# Side-chain requirements of a nanobody interface with a cold-shock protein

The target is a cold-shock protein from Phascolarctobacterium, or possibly one domain of it: MVIVGKVKWFDPNRGFGFIEHGGKGKDVFVHFSAIQNITGYRALHDGQHVCYQIVRGKNGPMAINVTPLSFIRA

The starting binder is a 119-residue nanobody: EVQLLESGGGLVQPGGSLRLSCAASGRTFIILREAWFRQAPGKERELVSEILVDGVTYYADSVKGRFTISRDNSKNTLYLQMNSLKPEDTAVYYCNAIVVVNNRVRLYWGQGTLVTVSS

Backbone model:
């Protein structure tokens, strides 16, 4: 199930961050390797809209198939 | 399968107005983001404006205050109202959408509509 959310923060030097989960769940971990290159962008920025899917990781929910929805930086 | 069809381009004098339309059609799909891009002769394609599924909009600095992006959900149609047009706005304008089809994220482009701003 594809979910829309906003990047809470993403550290480009460390290659990971978190997505705000709009529901009652915890923030969702995102590693740079989960970012899809469908739109020609493979970077995330704080506050950026994304779509993604959630899987259960060892340390909580994590994002897969992450696609940036906005190409204009906030 | 989603199809995007632009219309509303044409020749207009400086200071004039045009309204572009982009009709989206196809099987069941959910639109996550829509945008207008433009490409002038000899230049790279640039983002003009975008509107996200939650209604958040963005405008390139060169068009801010003159262009307005909007969407009519009942007609499944994206609009770009272009006012105070300048010769530098001359370009082919493209509609672009990020959608979900069959639980997959897909990117679609229209064929483009030409806008010419000239005396």
């Amino acid at each position: 199930m594809v979910i829309v959310g906003k990047v809470k923060w993403f550290d480009p030097n460390r290659g990971f961050g978190f997505i705000e989960h709009g529901g009652k769940g915890k923030d969702v971990f995102v590693h740079f390797s989960a970012i899809q290159n469908i739109t020609g962008y493979r970077a995330l920025h704080d506050g950026q809209h994304v779509c993604y899917q959630i899987v259960r990781g060892k340390n909580g929910p994590m994002a897969i198939n992450v696609t940036p929805l906005s190409f204009i930086r906030a | 399968e989603v199809q995007l069809l632009e219309s509303g381009g044409g020749l207009v004098q400086p200071g004039g107005s045009l309204r572009l339309s982009c009709a989206a059609s196809g099987r069941t799909f959910i639109i996550l983001r829509e945008a207008w891009f433009r490409q002038a002769p000899g230049k790279e394609r640039e983002l003009v404006s975008e509107i996200l599924v939650d209604g958040v909009t963005y405008y390139a600095d060169s068009v801010k205050g003159r262009f307005t992006i909007s969407r009519d959900n009942s007609k499944n149609t994206l609009y770009l109202q272009m006012n105070s047009l300048k010769p530098e706005d001359t370009a082919v304008y493209y509609c672009n959408a990020i959608v979900v089809v069959n639980n997959r994220v897909r990117l679609y482009w229209g064929q483009g509509t030409l806008v010419t701003v000239s005396s």

The site is largely hydrophobic. It includes target V4, H49 and C51 on the strands, V2, I38 and T39 in loops, and a C-terminal stretch from T67 to I72. In the starting complex, all three binder CDRs meet at target L69, with CDR2 also covering H49 and CDR3 reaching across V2 and I38. Residues are numbered sequentially along each chain, without an antibody numbering scheme.

All structures and binding outcomes here are computed predictions, and none has been measured. Each mutant is built on the running best and compared with it.

## The CDR1 and CDR3 side of the site

Introduced into the starting design, I30R produces a predicted gain in binding. Binder I30, in CDR1, has no lasting contact with the target, whereas arginine forms a hydrogen bond to the backbone of target V2. Its long side chain and polar tip probably help by reaching a main-chain group that an isoleucine side chain cannot bond to. The mutant becomes the running best.

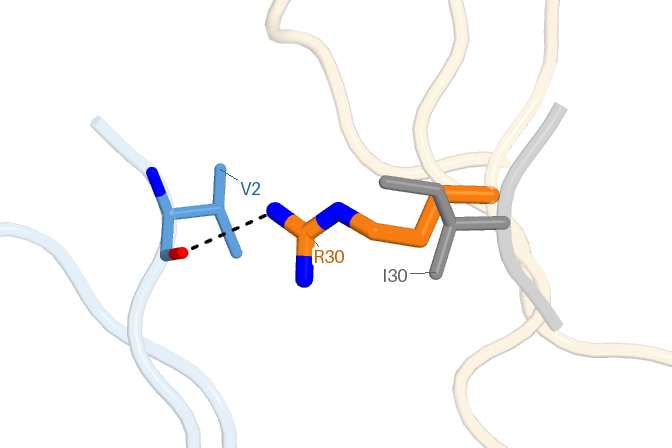
The I30R mutation beside target V2, with the old side chain in gray, the new one in orange and target residues in blue. Here and below, any dashes link polar atoms that lie close in one sampled model; the text follows the consensus of the predictions, so the two can differ.

Modelled engagement of the target wanes in the L107F mutant. In CDR3, leucine only grazes target I38 and T39. Phenylalanine settles against target T67 instead, and binder V105 loses its contact with target I38. The larger ring may gain its own contact at the expense of its neighbour's fit, and leucine is retained.

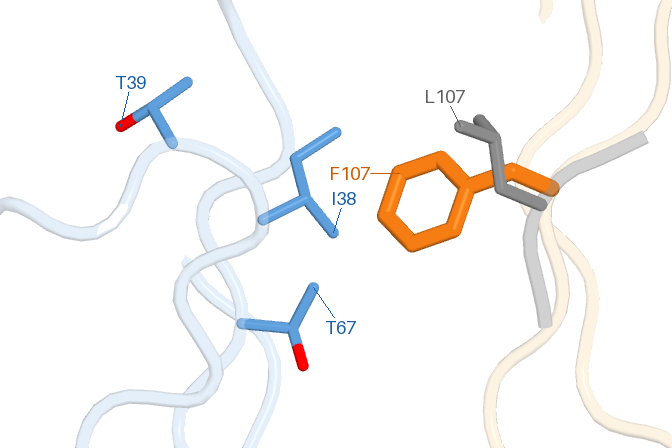
The L107F mutation with target I38, T39 and T67.

By the model's reckoning, the double mutant R33Q and V100P is a far weaker binder than the running best. Beforehand, R33 in CDR1 hydrogen-bonds to the backbone of target L69, and V100 in CDR3 rests against target V2. The mutant cannot be placed reliably on the target, so its contacts are unknown. Glutamine shortens the reach of one side chain and proline may distort CDR3, but their effects cannot be separated. Neither is kept.

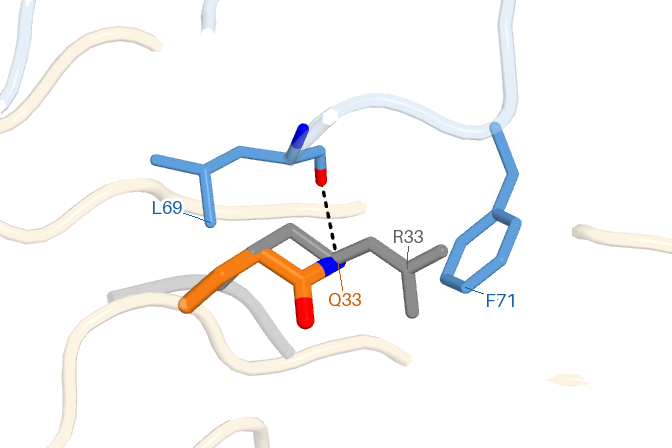
The R33Q mutation with target L69 and F71.

## CDR2 against the target strands

Consider L52I together with R104V, a pair that tends to improve predicted binding. In CDR2, I52 keeps the contacts of leucine with target H49 and L69 and adds S70, while nearby binder V56 comes to lie against H49. Position 104, in CDR3, has no persistent contact as either arginine or valine. A better fit of the β-branched isoleucine is a plausible explanation, although an indirect benefit from removing the arginine cannot be excluded. Both mutations enter the running best.

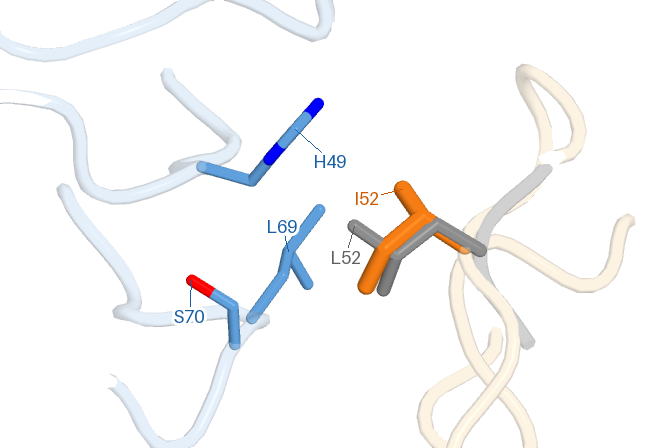
The L52I mutation with target H49, L69 and S70.

Placed in the running best, V53I produces essentially no net change in computed binding. Both side chains lie against target V4, and the extra carbon finds no new partner. Valine appears sufficient for this small hydrophobic contact and stays in place.

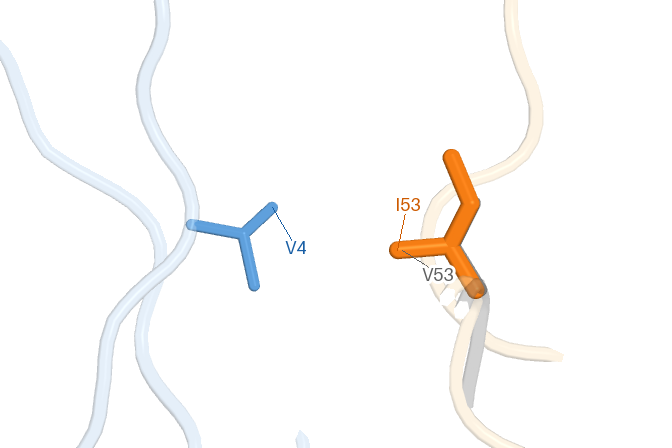
The V53I mutation beside target V4.

## The hydrophobic face of CDR3

Predicted engagement of the target falls sharply with I98D. Aspartate still sits against target L69, as isoleucine does, and binder N103 gains a hydrogen bond to the backbone of target V2. However, packing is lost between binder L32 and target C51, binder E50 and target S70, and binder I52 and target L69. A carboxylate is costly to strip of water beside a leucine, and accommodating it probably unsettles the surrounding interface. The mutation is discarded.

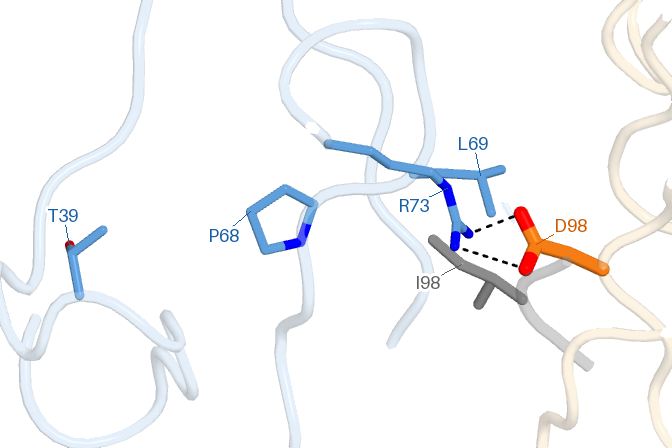
The I98D mutation with target T39, P68, L69 and R73.

The model rates the V105H mutant a much weaker binder than the running best. Binder V105 nestles among target V2, I38, C51 and T67, and with histidine there the complex has no dependable predicted arrangement. The valine's surroundings suggest a mostly nonpolar recess, suited to a compact side chain and poorly suited to a larger, polar ring. Valine is retained.

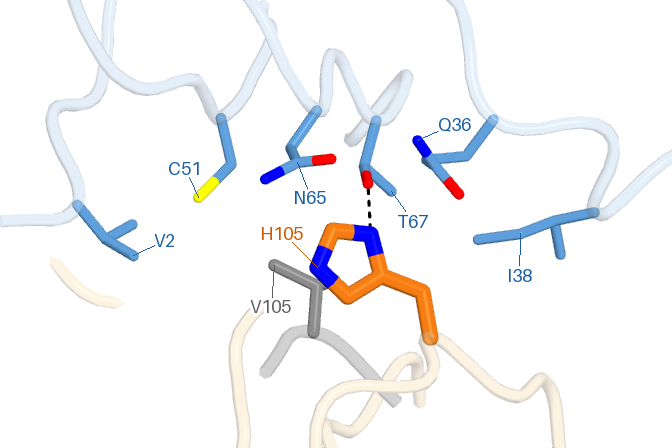
The V105H mutation among target V2, Q36, I38, C51, N65 and T67.

## Around target F71 and V4

Consider R33F combined with V53M, which tends to leave predicted binding alone. Phenylalanine gives up the arginine's hydrogen bond to the backbone of target L69, but keeps the packing on that residue and extends it to S70 and F71. Methionine meets target V4, as valine does. Elsewhere, binder E50 gains a hydrogen bond to target S70 and contact with I72, and binder N96 reaches target F71. Against this, binder I52 parts from target L69 and binder V56 from target H49. The gains and losses may roughly cancel, and the pair is not carried forward.

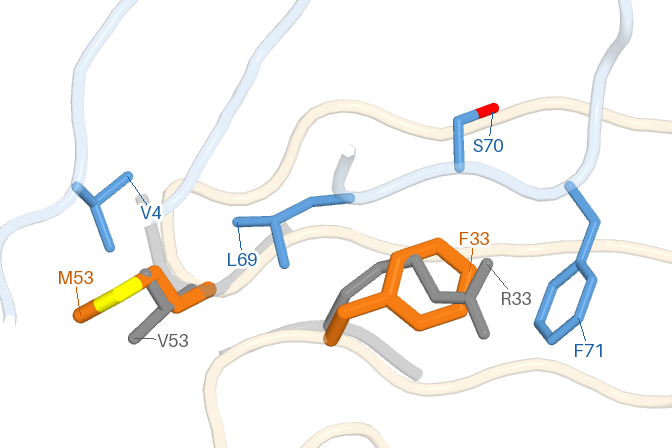
The R33F and V53M mutations with target V4, L69, S70 and F71.

Introduced into the running best, Y58F makes no appreciable difference to modelled binding. Although Y58, in CDR2, lies against target I72 in the starting complex, it has no stable contact in the running best, and phenylalanine makes none either. The hydroxyl group therefore seems to matter little, and the running best is unchanged.

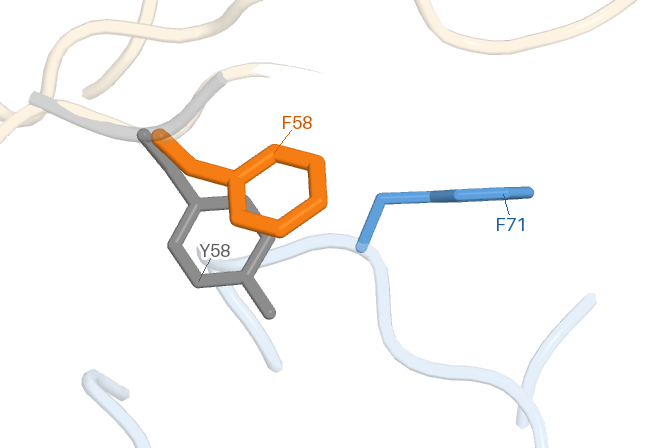
The Y58F mutation with target F71.

## The CDR2 loop around target H49

Computed engagement of the target weakens when D54N and L107S are made together. Binder D54 lies against target H49 and hydrogen-bonds to it, whereas asparagine only brushes it. In CDR3, serine loses the contact that L107 makes with target I38 in the running best. Binder I52 also slips off target L69, while binder Y58 picks up target R73. Contacts thin on both sides of the site, so this mutant alone cannot assign the loss to either mutation. Both are dropped.

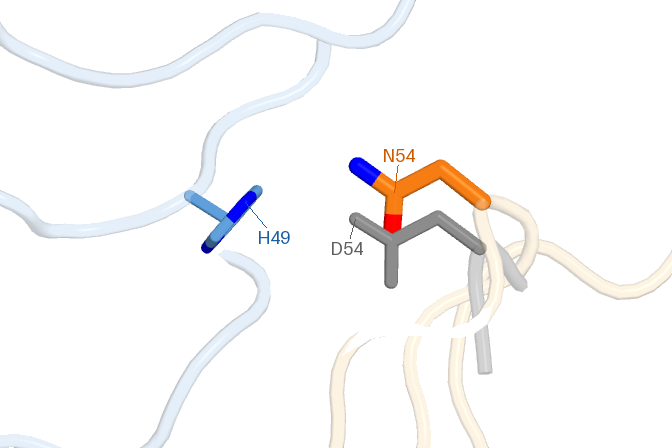
The D54N mutation beside target H49.

By the model's reckoning, the V56P mutant is about as good a binder as the running best. Proline takes over the valine's contact with target H49, although binder V53 leaves target V4 and binder D54 loses its hydrogen bond to H49. This part of CDR2 apparently tolerates a more constrained backbone and some rearrangement. With no advantage, proline is not adopted.

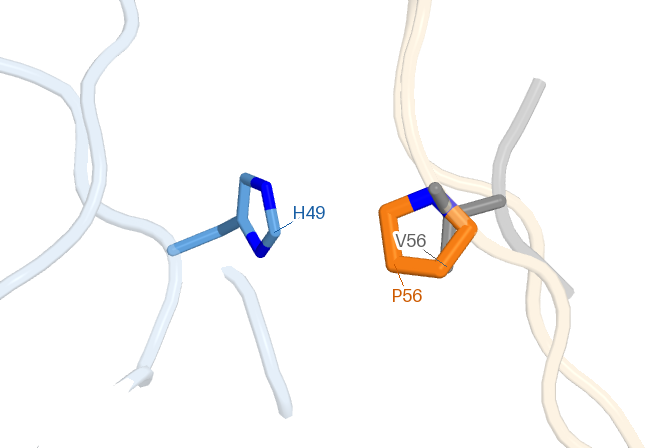
The V56P mutation beside target H49.

Consider D54T, which is expected to leave binding much as it is. Threonine makes only glancing contact with target V4 and H49, in place of the aspartate's packing and hydrogen bond to H49. As with V56P, that bond appears dispensable. This suggests that L107S may have contributed to the loss in the earlier double mutant, although threonine is an imperfect stand-in for asparagine. Aspartate remains.

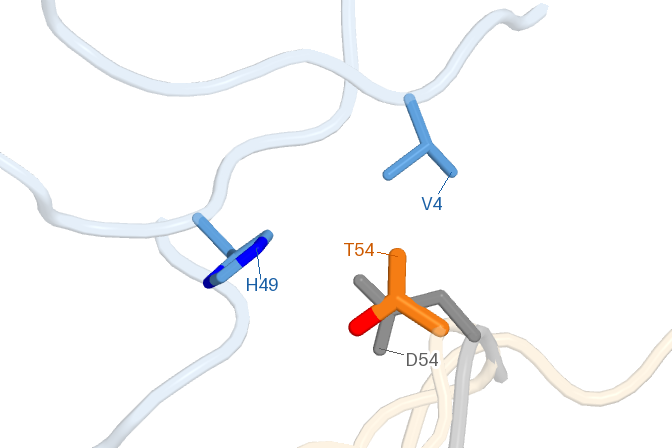
The D54T mutation with target V4 and H49.

Added to the running best, V56T and V101I produce no clear change in predicted binding. Threonine resembles valine in shape and keeps the contact with target H49, while position 101 in CDR3 has no sustained contact before or after. A salt bridge appears between binder E50 and target R73 without evident net benefit. Neither mutation is kept.

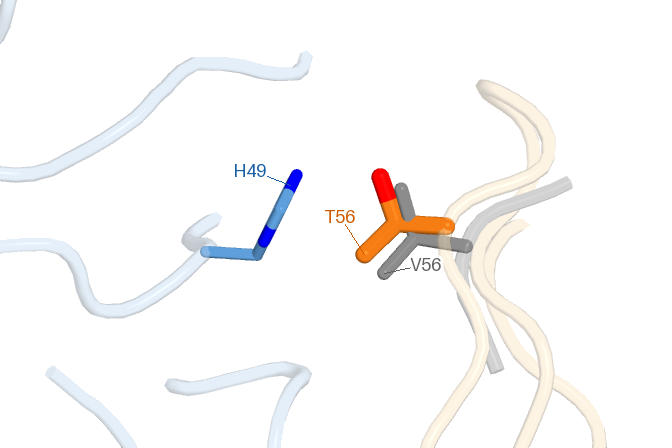
The V56T mutation beside target H49.

Modelled engagement of the target drops steeply in the I52T mutant. Isoleucine spans target H49, L69 and S70, but threonine manages only a faint contact with L69, and binder L32 loses contact with target V4. Both side chains are β-branched, so branching alone is not enough. Position 52 seems to need the nonpolar bulk that leucine and isoleucine supply, and I52 stays.

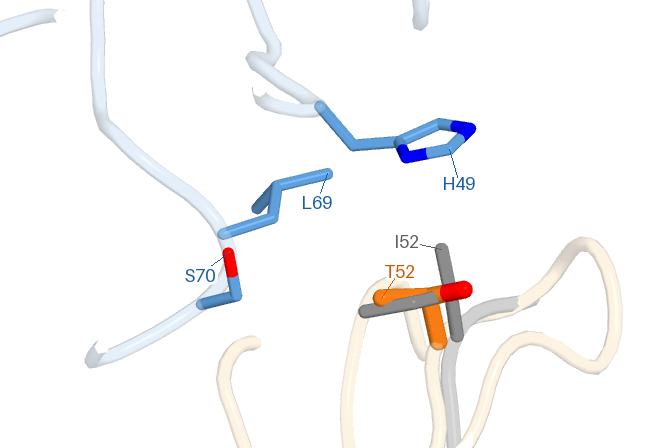
The I52T mutation with target H49, L69 and S70.

## Along the target's C-terminal stretch

In the model's estimate, the Y58G mutant is a far stronger binder than the running best. Tyrosine holds no steady contact here, and glycine itself only skims target I72. The larger change is at binder E50, which now lies against I72 and hydrogen-bonds to its backbone. Since phenylalanine behaves like tyrosine, a reasonable inference is that an aromatic ring at position 58 hinders the target's tail from settling against E50. Y58G joins the running best.

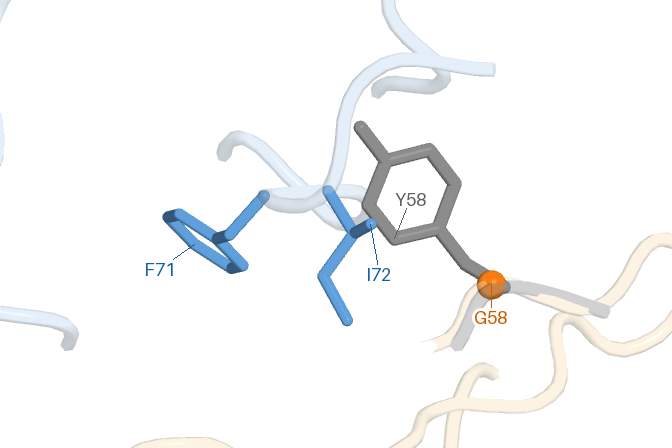
The Y58G mutation with target F71 and I72.

Consider R33P, which is predicted to worsen binding greatly. Arginine hydrogen-bonds to the backbone of target L69 and lies along L69 and F71, whereas the proline mutant yields no trustworthy bound structure. The missing hydrogen bond is unlikely to be the whole cause, because the mutant carrying R33F holds its ground without it. Proline also offers little reach toward the target and lacks a backbone amide hydrogen, so it may disturb the base of CDR1. Arginine is retained.

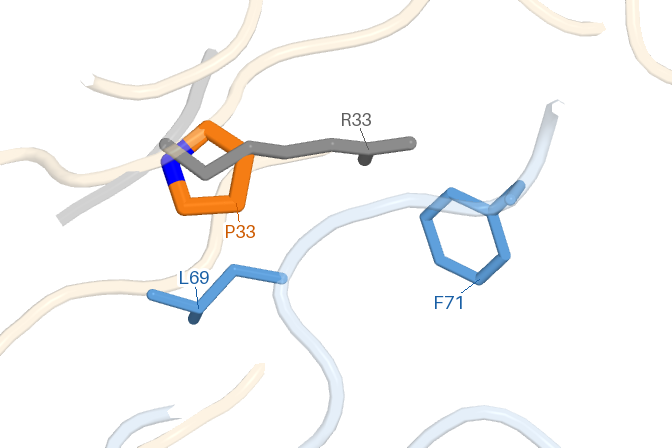
The R33P mutation with target L69 and F71.

Introduced into the running best, G58A produces little or no change in computed binding. The added methyl group makes fuller contact with target I72 than glycine does, while binder V105 loses target I38. The benefit at position 58 thus seems to come from small size, with no special need for the flexibility of glycine. The running best keeps G58.

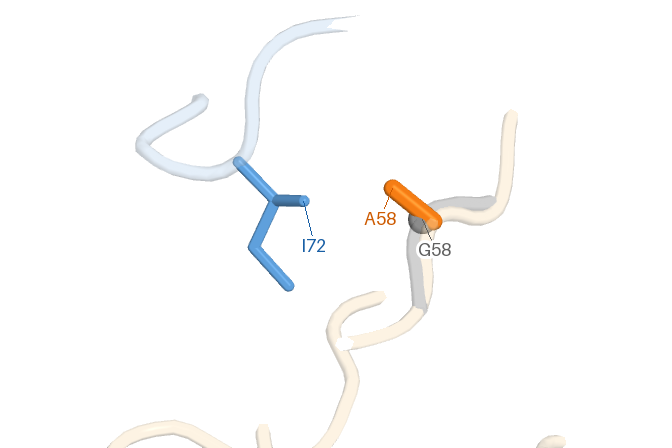
The G58A mutation beside target I72.

## The interface as a whole

The best design overall carries I30R, L52I, Y58G and R104V. It is predicted to bind far better than the starting nanobody, and its interface is modelled with confidence.

Its sequence is: EVQLLESGGGLVQPGGSLRLSCAASGRTFRILREAWFRQAPGKERELVSEIIVDGVTGYADSVKGRFTISRDNSKNTLYLQMNSLKPEDTAVYYCNAIVVVNNVVRLYWGQGTLVTVSS

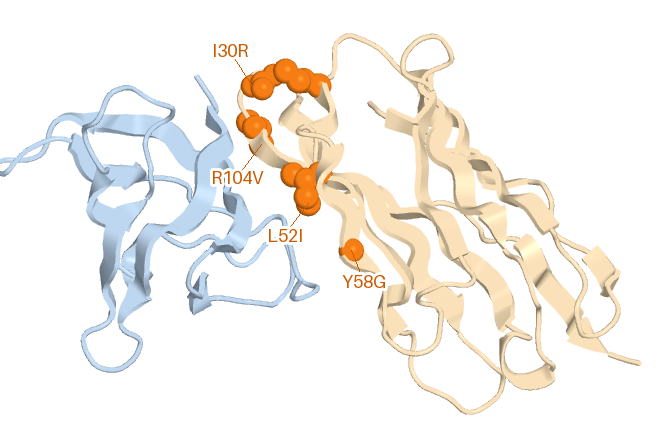
The whole final complex, with the target in pale blue, the binder in pale orange and the side chains that differ from the start as orange spheres.

The predictions favor a hydrophobic centre in which binder L32, I52 and I98 surround target L69, alongside a compact V105 among target V2, I38, C51 and T67. Around that centre, they favor side chains that reach the target's backbone: binder R30 to V2, R33 to L69, and E50 to F71 and I72. Position 33 may also work through packing alone, as phenylalanine is tolerated there in the company of V53M. At binder position 58 they favor glycine or alanine over an aromatic ring, apparently to leave room for the target's tail.

Binder positions 53, 54 and 56, near target V4 and H49, accept several substitutions without predicted gain. The changes to avoid are charged or polar replacements in the hydrophobic centre, as in I52T, I98D and V105H, along with proline at binder position 33 and, less severely, phenylalanine at 107. In these models the target favors well-fitted aliphatic side chains over its nonpolar patch, hydrogen-bond partners for its exposed backbone, and free space beside its C-terminal stretch.